# Design review: a minibinder for a DUF6036 domain-containing protein

This site on a DUF6036 domain-containing protein from Pseudomonadota poses a mixed chemical problem. A binder has to cover leucine and isoleucine side chains while accommodating nearby charges and exposed backbone at the start of the target chain.

Target sequence: MKLVELCMKLNEHKVSYAIVGGHAVALHGAIRGTVDFDFIIKWTKANLLRAERALNDLGLVPRQPITAEDLFSYKDEYERNKNLKAWNFVNLKNPLEQVDLVIIWDLAGMKAETIKIQGISIRILSIDDLIRTKEGTGRQQDIEDVKALTRISHQNLLKNG

Starting binder, 72 residues: DDDDEADEARRDQFYNKVVIIAAALKNNAARGYGKKGKEYTKDELIKRFSDITDDPKEASEYADAVLELLKQ

Co-folded model of the target and the binder:
Amino acid sequence: MKLVELCMKLNEHKVSYAIVGGHAVALHGAIRGTVDFDFIIKWTKANLLRAERALNDLGLVPRQPITAEDLFSYKDEYERNKNLKAWNFVNLKNPLEQVDLVIIWDLAGMKAETIKIQGISIRILSIDDLIRTKEGTGRQQDIEDVKALTRISHQNLLKNG
Amino acid sequence: DDDDEADEARRDQFYNKVVIIAAALKNNAARGYGKKGKEYTKDELIKRFSDITDDPKEASEYADAVLELLKQ
């Protein structure tokens, strides 16, 4: 599955989203390999429904039988009692095609940046907010990502002033 | 069929890495950070891709593909 096609579908459905995770790190200029598709979205019933429809149009279905209405109505229960950190969508015919909508962060309290890839507007989480999602996790990859993003953030500030 | 799906996935992963890195370099140049796309050399890009792959042939393929995108 191509990242540009995924983002194009989200745009067509007017989903409020931002890329996070390894692809966001790479898009900010810290080259590293990843295959995972991780997004955060604005936490409204309408936006959850739009995201569900966009991913369904790509042939992706929730791995757990959780609808957008279920998740919006019972987010705290799913997060706390079921230890659910992401709303995972998968292509049942090709299970390597997966998308995570990370539910522990709400885009409404964060900043996204727009970039263009092959003429398509694509939204990525700001460097500062991306660092915030990775601090304190204790994972070695997240520690390396924070180091690289911090260096890039400092270089951007020096160039701009 | 399995070989075809594996080949498609490999092509998609290659495409994603190339497109993402070219976009990152173009966006950084637009912000005044780094070089403009035409100023990158193949050797510089090979060095950047050495963090992704240990295969020098694969790093060279990534570098060529990124250079082609940066000309656009």
């Amino acid at each position: 599955m191509k990242l540009v096609e995924l983002c194009m579908k989200l745009n067509e459905h007017k989903v409020s989203y931002a890329i996070v995770g390894g692809h966001a790190v790479a898009l900010h200029g810290a080259i590293r390999g990843t295959v995972d598709f991780d997004f955060i979205i604005k936490w409204t019933k309408a936006n959850l429904l739009r995201a569900e429809r966009a991913l369904n149009d790509l042939g992706l279905v929730p791995r757990q039988p959780i609808t957008a209405e279920d998740l919006f109505s019972y987010k705290d229960e799913y997060e706390r009692n079921k230890n659910l950190k992401a709303w995972n969508f998968v292509n049942l015919k090709n299970p390597l095609e997966q998308v995570d909508l990370v539910i522990i962060w709400d885009l409404a309290g964060m900043k996204a940046e727009t970039i263009k890839i092959q003429g398509i507007s694509i939204r990525i989480l700001s460097i500062d907010d991306l660092i915030r999602t990775k601090e304190g996790t204790g994972r070695q990859q997240d520690i390396e990502d924070v180091k690289a993003l911090t260096r890039i953030s400092h270089q951007n500030l020096l160039k701009n002033g | 069929d399995d070989d075809d799906e594996a080949d498609e996935a490999r092509r998609d992963q290659f495409y994603n890495k190339v497109v993402i890195i070219a976009a990152a370099l173009k966006n950084n140049a637009a912000r005044g950070y780094g070089k403009k796309g035409k100023e990158y050399t193949k050797d510089e890009l090979i060095k950047r891709f050495s963090d992704i792959t240990d295969d020098p042939k694969e790093a060279s393929e990534y570098a060529d593909a990124v250079l082609e995108l940066l000309k656009q």

All structures and outcomes here are computed, and none comes from an experiment. The binder's first helix makes most of the contacts, helped by the following loop and second helix. Each candidate is compared with the baseline, the best design so far, and its changes are dropped unless stated otherwise. Residues are the binder's unless marked as the target's.

## Y15H, I20Y, G32T and R48L

Tyr15 contacts target Lys2 and Gln118, while Ile20 sits against target Leu3, His23, Ala26 and Leu27. Gly32 grazes target Lys159, and Arg48 rests on target Ile31. When these changes enter the baseline, predicted binding is greatly weakened. No reliable pose emerges. Tyrosine may be too bulky at position 20, though no single change can be blamed.

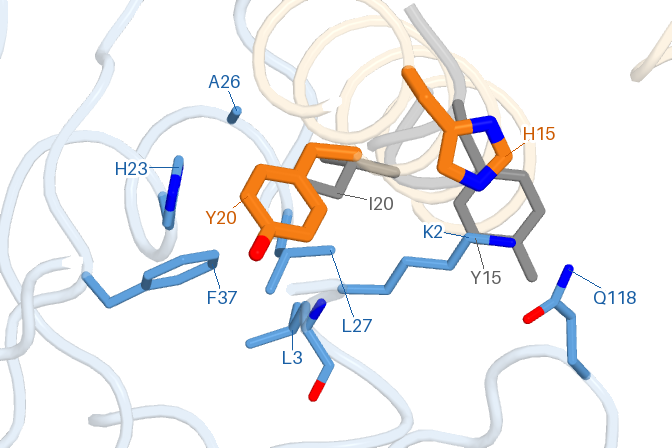
I20Y and Y15H near target Lys2, Leu3, Leu27 and Gln118, with old side chains gray, new ones orange and target residues blue. These views use one predicted model apiece and draw its polar contacts as dashes; the text follows the consensus of the predictions, so the two can differ.

## Y15T and N27T

Tyr15 hydrogen-bonds to target Gln118, and Asn27 lies against target Ile115. Predicted binding strength seems level with the baseline. Thr15 still meets target Lys2 but loses the hydrogen bond, and Thr27 only brushes target Ile115, so that bond and the closer packing look dispensable.

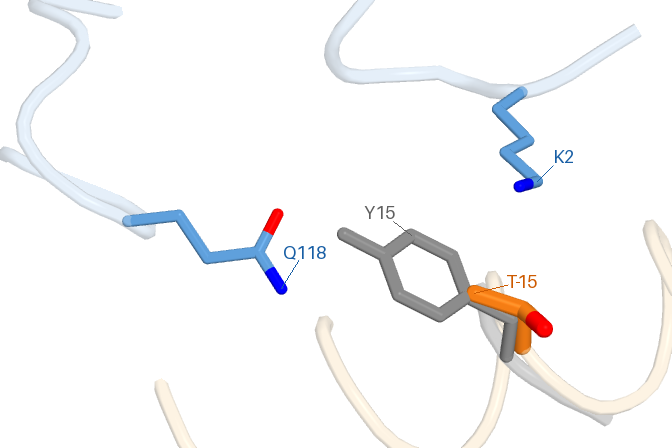
Y15T beside target Lys2 and Gln118.

## A24L and R31H

Ala24 touches target Leu27, and Arg31 forms a salt bridge with target Glu113. For this binder, the pair is predicted to hinder binding. The pose is uncertain, leaving crowding by leucine and loss of the salt bridge as possible causes.

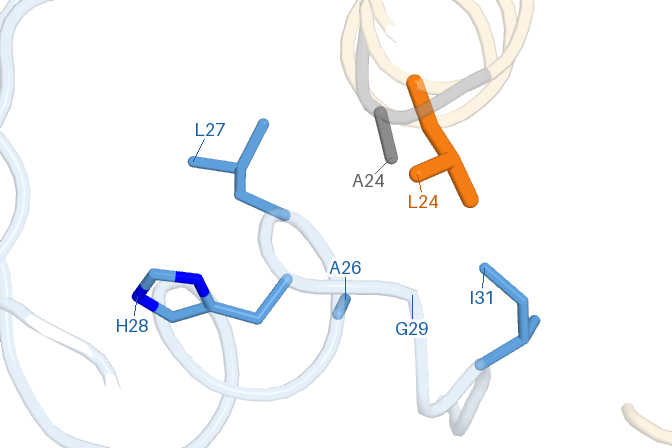
A24L beside target Ala26, Leu27, His28 and Gly29.

## E8D, D12S, Y40F and L67I

Of these residues, only Asp12 steadily touches the target, lying along its Met1 and Lys2 and hydrogen-bonding to the former's backbone. The computed effect on binding is detrimental. No dependable pose shows why, although losing that bond is a plausible cause.

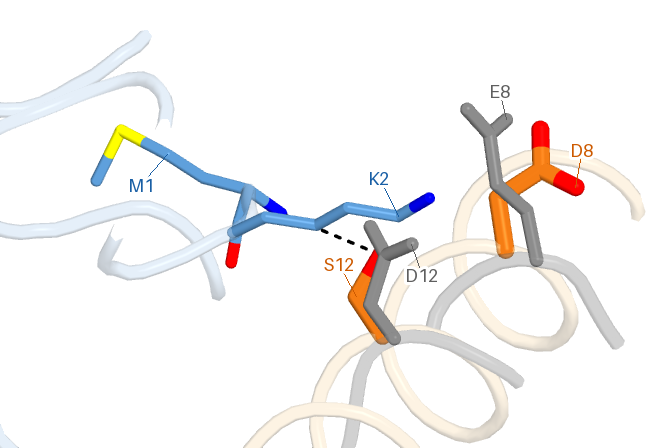
D12S and E8D with target Met1 and Lys2.

## A24G, N27L, R31Y and G32N

The old residues meet target Leu27, Ile115, Glu113 and, faintly, Lys159, respectively. When you put these changes into the binder, predicted affinity holds. Gly24 skims the surface, Leu27 keeps the contact with target Ile115, and Leu25 reaches target Ile31. Tyr31 hydrogen-bonds to target Asn156 and Asn160, and Asn32 to target Asn156, perhaps offsetting the lost salt bridge.

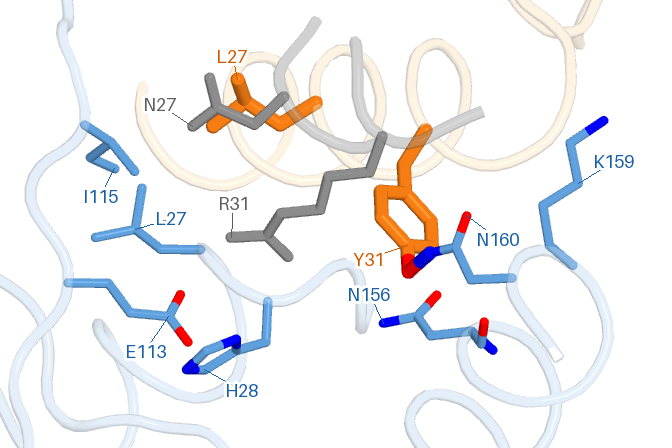
R31Y and N27L with target Glu113, Ile115, Asn156 and Asn160.

## Q13Y, A23S, N28L and R48K

Gln13, Ala23 and Arg48 lie against target Val35, Ile117 and Ile31, respectively, while Asn28 grazes target His28 and Gly29. With these changes introduced, modelled binding is much weaker, and the binder cannot be placed reliably. Polar serine may suit the target's Ile117 poorly, but the other changes could matter as much.

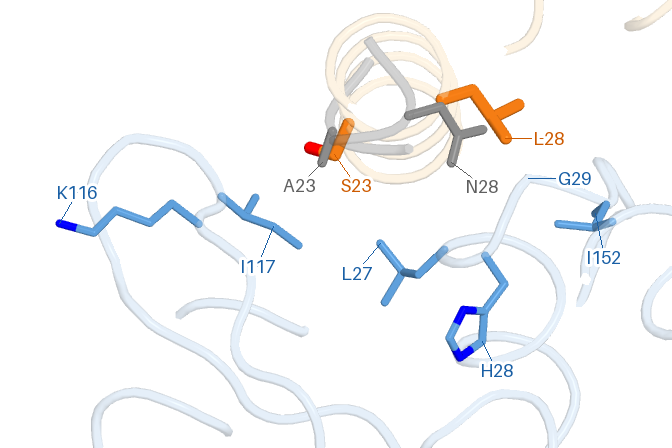
N28L and A23S near target His28, Gly29 and Ile117.

## R31E and I52V

Arg31 pairs with target Glu113, and Ile52, on the second helix, contacts target Ile31 and Arg32. Expected binding strength is about the same as the baseline's. Glu31 makes a backbone hydrogen bond to target Lys159, and Val52 stays on target Arg32. Tolerance of the charge reversal suggests that the salt bridge is optional.

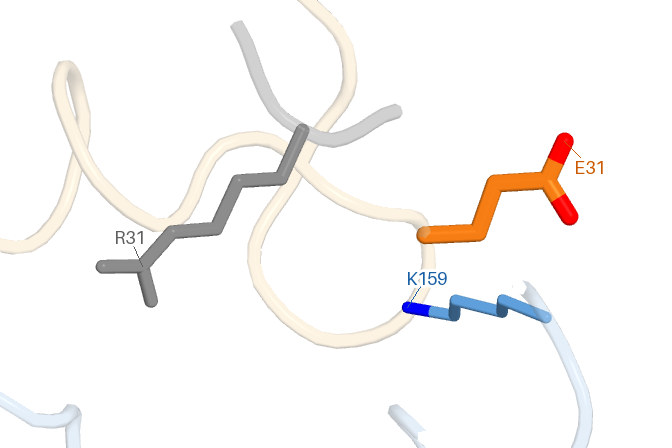
R31E near target Lys159, with the old binder laid onto the new pose.

## F14Y, A30K, D51K and D54S

None of these residues has a lasting contact with the target. For this binder, the set is predicted to be binding-neutral. The replacements make no steady contacts either, which probably explains why even the charge changes are tolerated.

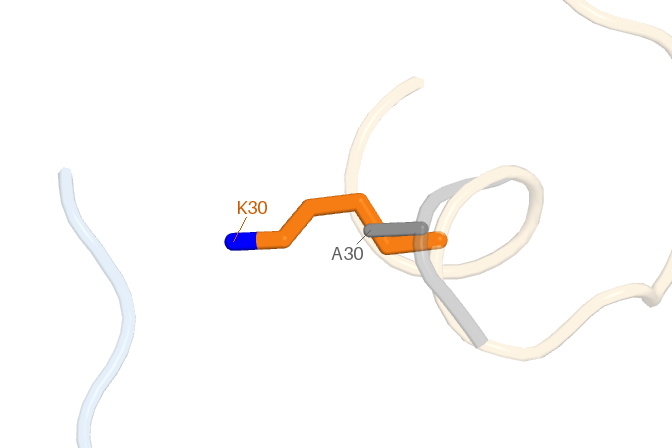
A30K, with no target residue close enough to draw.

## Y15S, N16Y, A23T and I52D

Asn16 hydrogen-bonds to the backbone of target Met1 and Leu3. Tyr15 meets target Lys2 and Gln118, Ala23 meets target Ile117, and Ile52 meets target Ile31 and Arg32. The predicted effect on binding is strongly detrimental, with no trustworthy pose. Tyrosine cannot reproduce an amide's compact donor and acceptor pair, one of several possible causes.

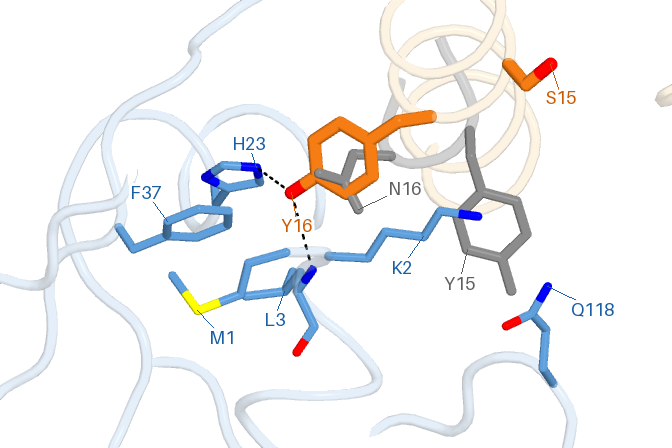
N16Y and Y15S near target Met1, Lys2, Leu3 and Gln118.

## E8K and R31K

Glu8, early in the first helix, has no steady partner, while Arg31 pairs with target Glu113. When you put in both lysines, predicted affinity rises, and this candidate becomes the baseline. Lys31 preserves its salt bridge, and Lys8 adds one to target Glu97. The new charge pair is the likelier source of the gain, though it is not tested alone.

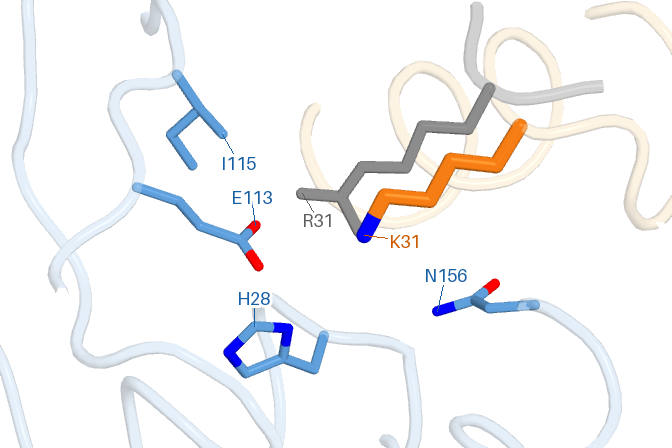
R31K with target His28, Glu113, Ile115 and Asn156.

## N16D, K17L, G32L and Y33I

Asn16 bonds to the backbone of target Met1 and Leu3, and Lys17 grazes target Thr34. In the loop, Gly32 hydrogen-bonds to target Lys159, and Tyr33 rests on target Gln155 and Asn156. Introducing these changes sharply weakens predicted binding.

Asp16 keeps the bond to target Leu3 but loses that to target Met1, plausibly because its side chain lacks a donor. Leu32 touches target Lys159, but Ile33 has no steady partner and the Lys8 salt bridge disappears, so the cost may be shared.

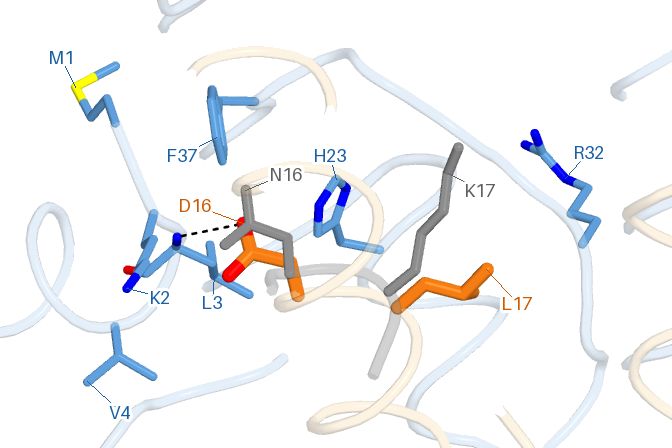
N16D and K17L near target Met1, Leu3 and Arg32.

## E5Y, I20V, N28M and I52L

Glu5 touches target Asn94, and Ile20 covers the patch around target Leu27. Asn28 brushes target His28 and Gly29, and Ile52 meets target Arg32 and Gly33. Computed binding strength seems higher than the baseline's, so all four changes carry forward.

Tyr5 spans target Lys93 and Asn94, Val20 retains target His23 and Leu27, Met28 settles on target Gly29, and Leu52 retains target Arg32. Asn27 and Tyr33 gain hydrogen bonds to the target backbone, while Val19 loses its contacts. The helix may be seating differently around the smaller valine.

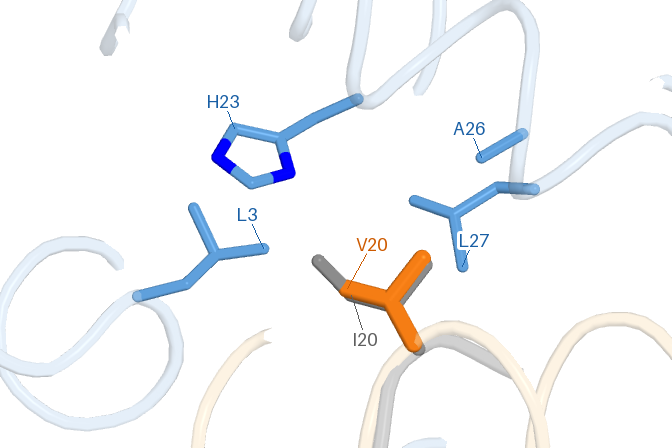
I20V against target Leu3, His23, Ala26 and Leu27.

## N16V and Y33Q

Asn16 holds the backbone of target Met1 and Leu3. Tyr33 now bonds to the backbone of target His28 and contacts target Ile152 and Asn156. This pair severely hinders modelled binding. Val16 touches target Lys2 and Phe37, and Gln33 hydrogen-bonds to target Asn156, apparently a poor exchange for the lost backbone bonds and ring packing.

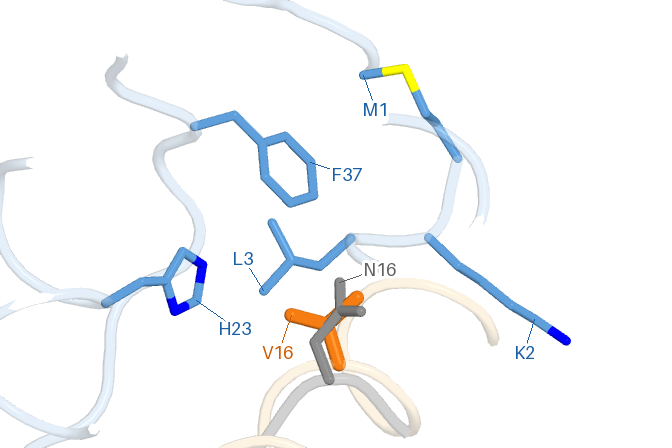
N16V with target Met1, Lys2, Leu3 and Phe37.

## D12S, V20A, Y33F and Q72N

Asp12 and Tyr33 bond to the target backbone at Met1 and His28, respectively. Val20 contacts target His23 and Leu27, and Gln72 has no steady partner. The effect on predicted binding is very unfavorable. The pose is unresolved, but trimming hydrogen-bonding groups and hydrophobic surface together may remove too much.

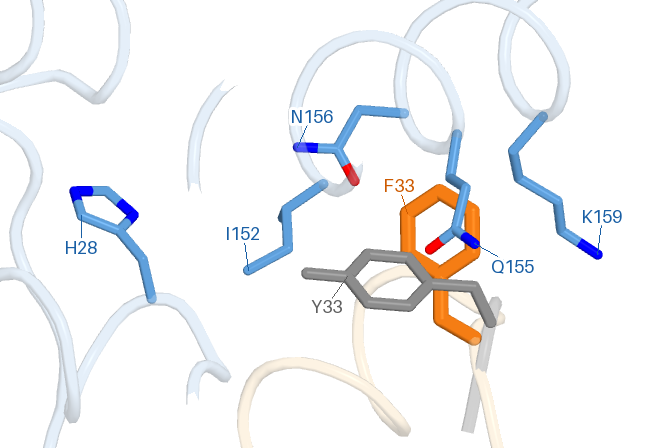
Y33F near target His28, Ile152 and Asn156.

## A23D and L52S

Ala23 sits on target Ile117, and Leu52 on target Arg32. When you make both changes, expected affinity falls steeply, and no convincing pose remains. Burying a carboxylate against isoleucine is probably costly, and serine offers little of leucine's packing surface.

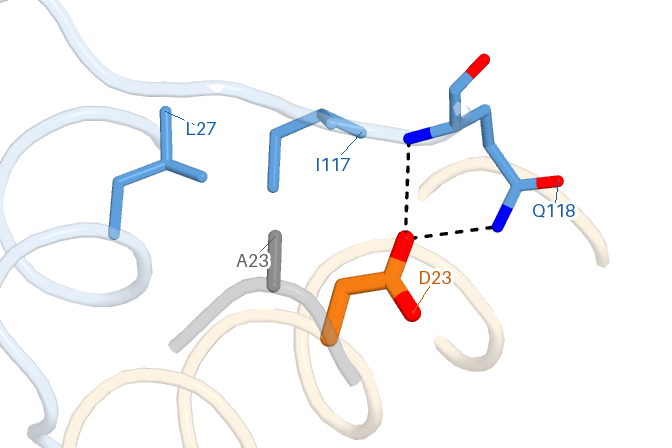
A23D beside target Leu27, Ile117 and Gln118.

## D12F and A24L

Asp12 bonds to target Met1 but lies near the like charge of target Glu97, while Ala24 touches target Leu27. With this pair introduced, computed binding is greatly weakened. No reliable contacts can be read. Any relief of repulsion seems outweighed by the lost hydrogen bond, crowding at position 24, or both.

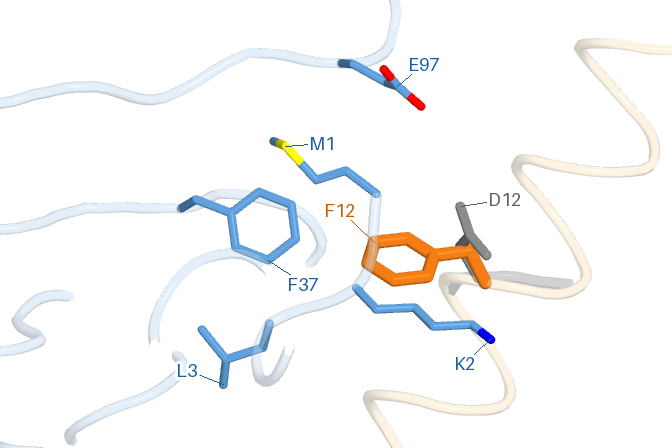
D12F laid onto the earlier design's pose, near target Met1, Lys2 and Glu97.

## Y5L and A23K

Tyr5 lies across target Lys93 and Asn94, and Ala23 faces target Ile117. Predicted binding strength is far below the baseline's, with the placement uncertain. Either charge at position 23 now accompanies a large loss, suggesting a need for something small and nonpolar, although Y5L may contribute.

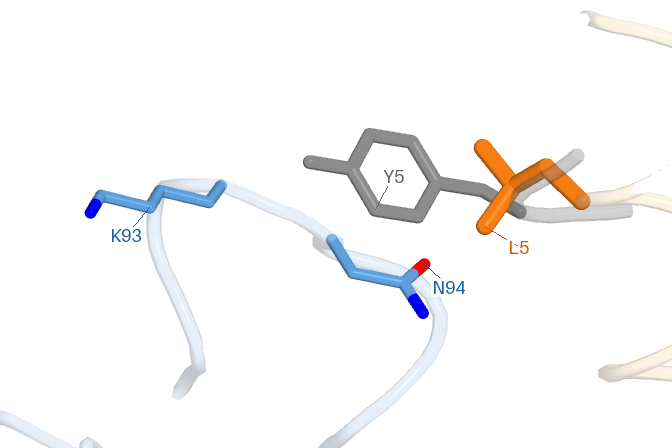
Y5L laid onto the earlier design's pose, beside target Lys93 and Asn94.

## N16A and A24T

Asn16 bonds to target Met1 and Leu3, and Ala24 abuts target Leu27. For this binder, the pair is predicted to hinder binding severely. No settled pose is available, but alanine lacks the bonding amide, and branched threonine may crowd the target.

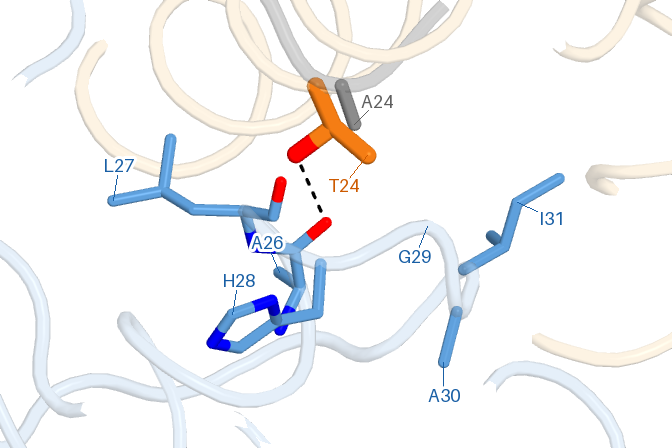
A24T near target Ala26, Leu27, His28 and Gly29.

## A24G and Y33L

Ala24 rests on target Leu27, while Tyr33 bonds to target His28 and contacts target Ile152 and Asn156. The predicted effect on binding is favorable, and both changes are kept.

Gly24 lightly touches the target from Ala26 to Gly29. Leu33 gives up the hydrogen bond and lies against target Gln155, Asn156 and Lys159. Tyr5 gains a backbone hydrogen bond to target Asn94, and Asn16 and Lys17 reach target Phe37 and Thr34, respectively. Glycine may let the helix settle closer, but the two changes cannot be separated.

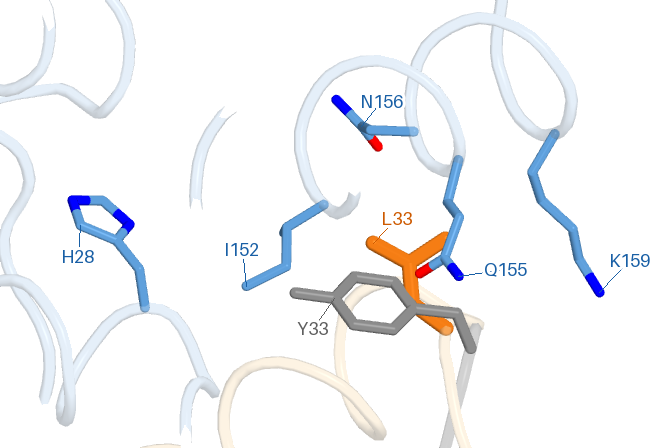
Y33L with target His28, Gln155, Asn156 and Lys159.

## What this target wants from a binder

The best design carries E5Y, E8K, I20V, A24G, N28M, R31K, Y33L and I52L. It is predicted to bind far better than the starting binder, with a confidently modelled interface.

Final sequence: DDDDYADKARRDQFYNKVVVIAAGLKNMAAKGLGKKGKEYTKDELIKRFSDLTDDPKEASEYADAVLELLKQ

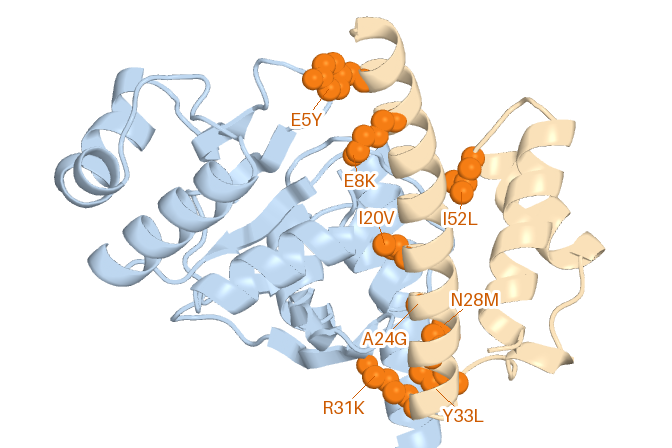
The final complex, with the target pale blue, the binder pale orange and side chains that differ from the start as orange spheres.

Because every candidate combines changes, preferences at single positions remain inferences. The predictions favor Asp12 and Asn16 as polar anchors on the target's N-terminal backbone. Further along the helix, they favor valine or isoleucine at 20, alanine at 23 against target Ile117, and glycine or alanine at 24 beside target Leu27.

Around that core, they favor Lys8 opposite target Glu97, leucine at 33, and an aliphatic residue at 52 near target Ile31 and Arg32. Tyr5 and Met28 add packing, while position 31 accepts varied chemistry. They disfavor replacing either anchor, tyrosine or alanine at 20, polar or charged side chains at 23 or 52, and side chains larger than alanine at 24.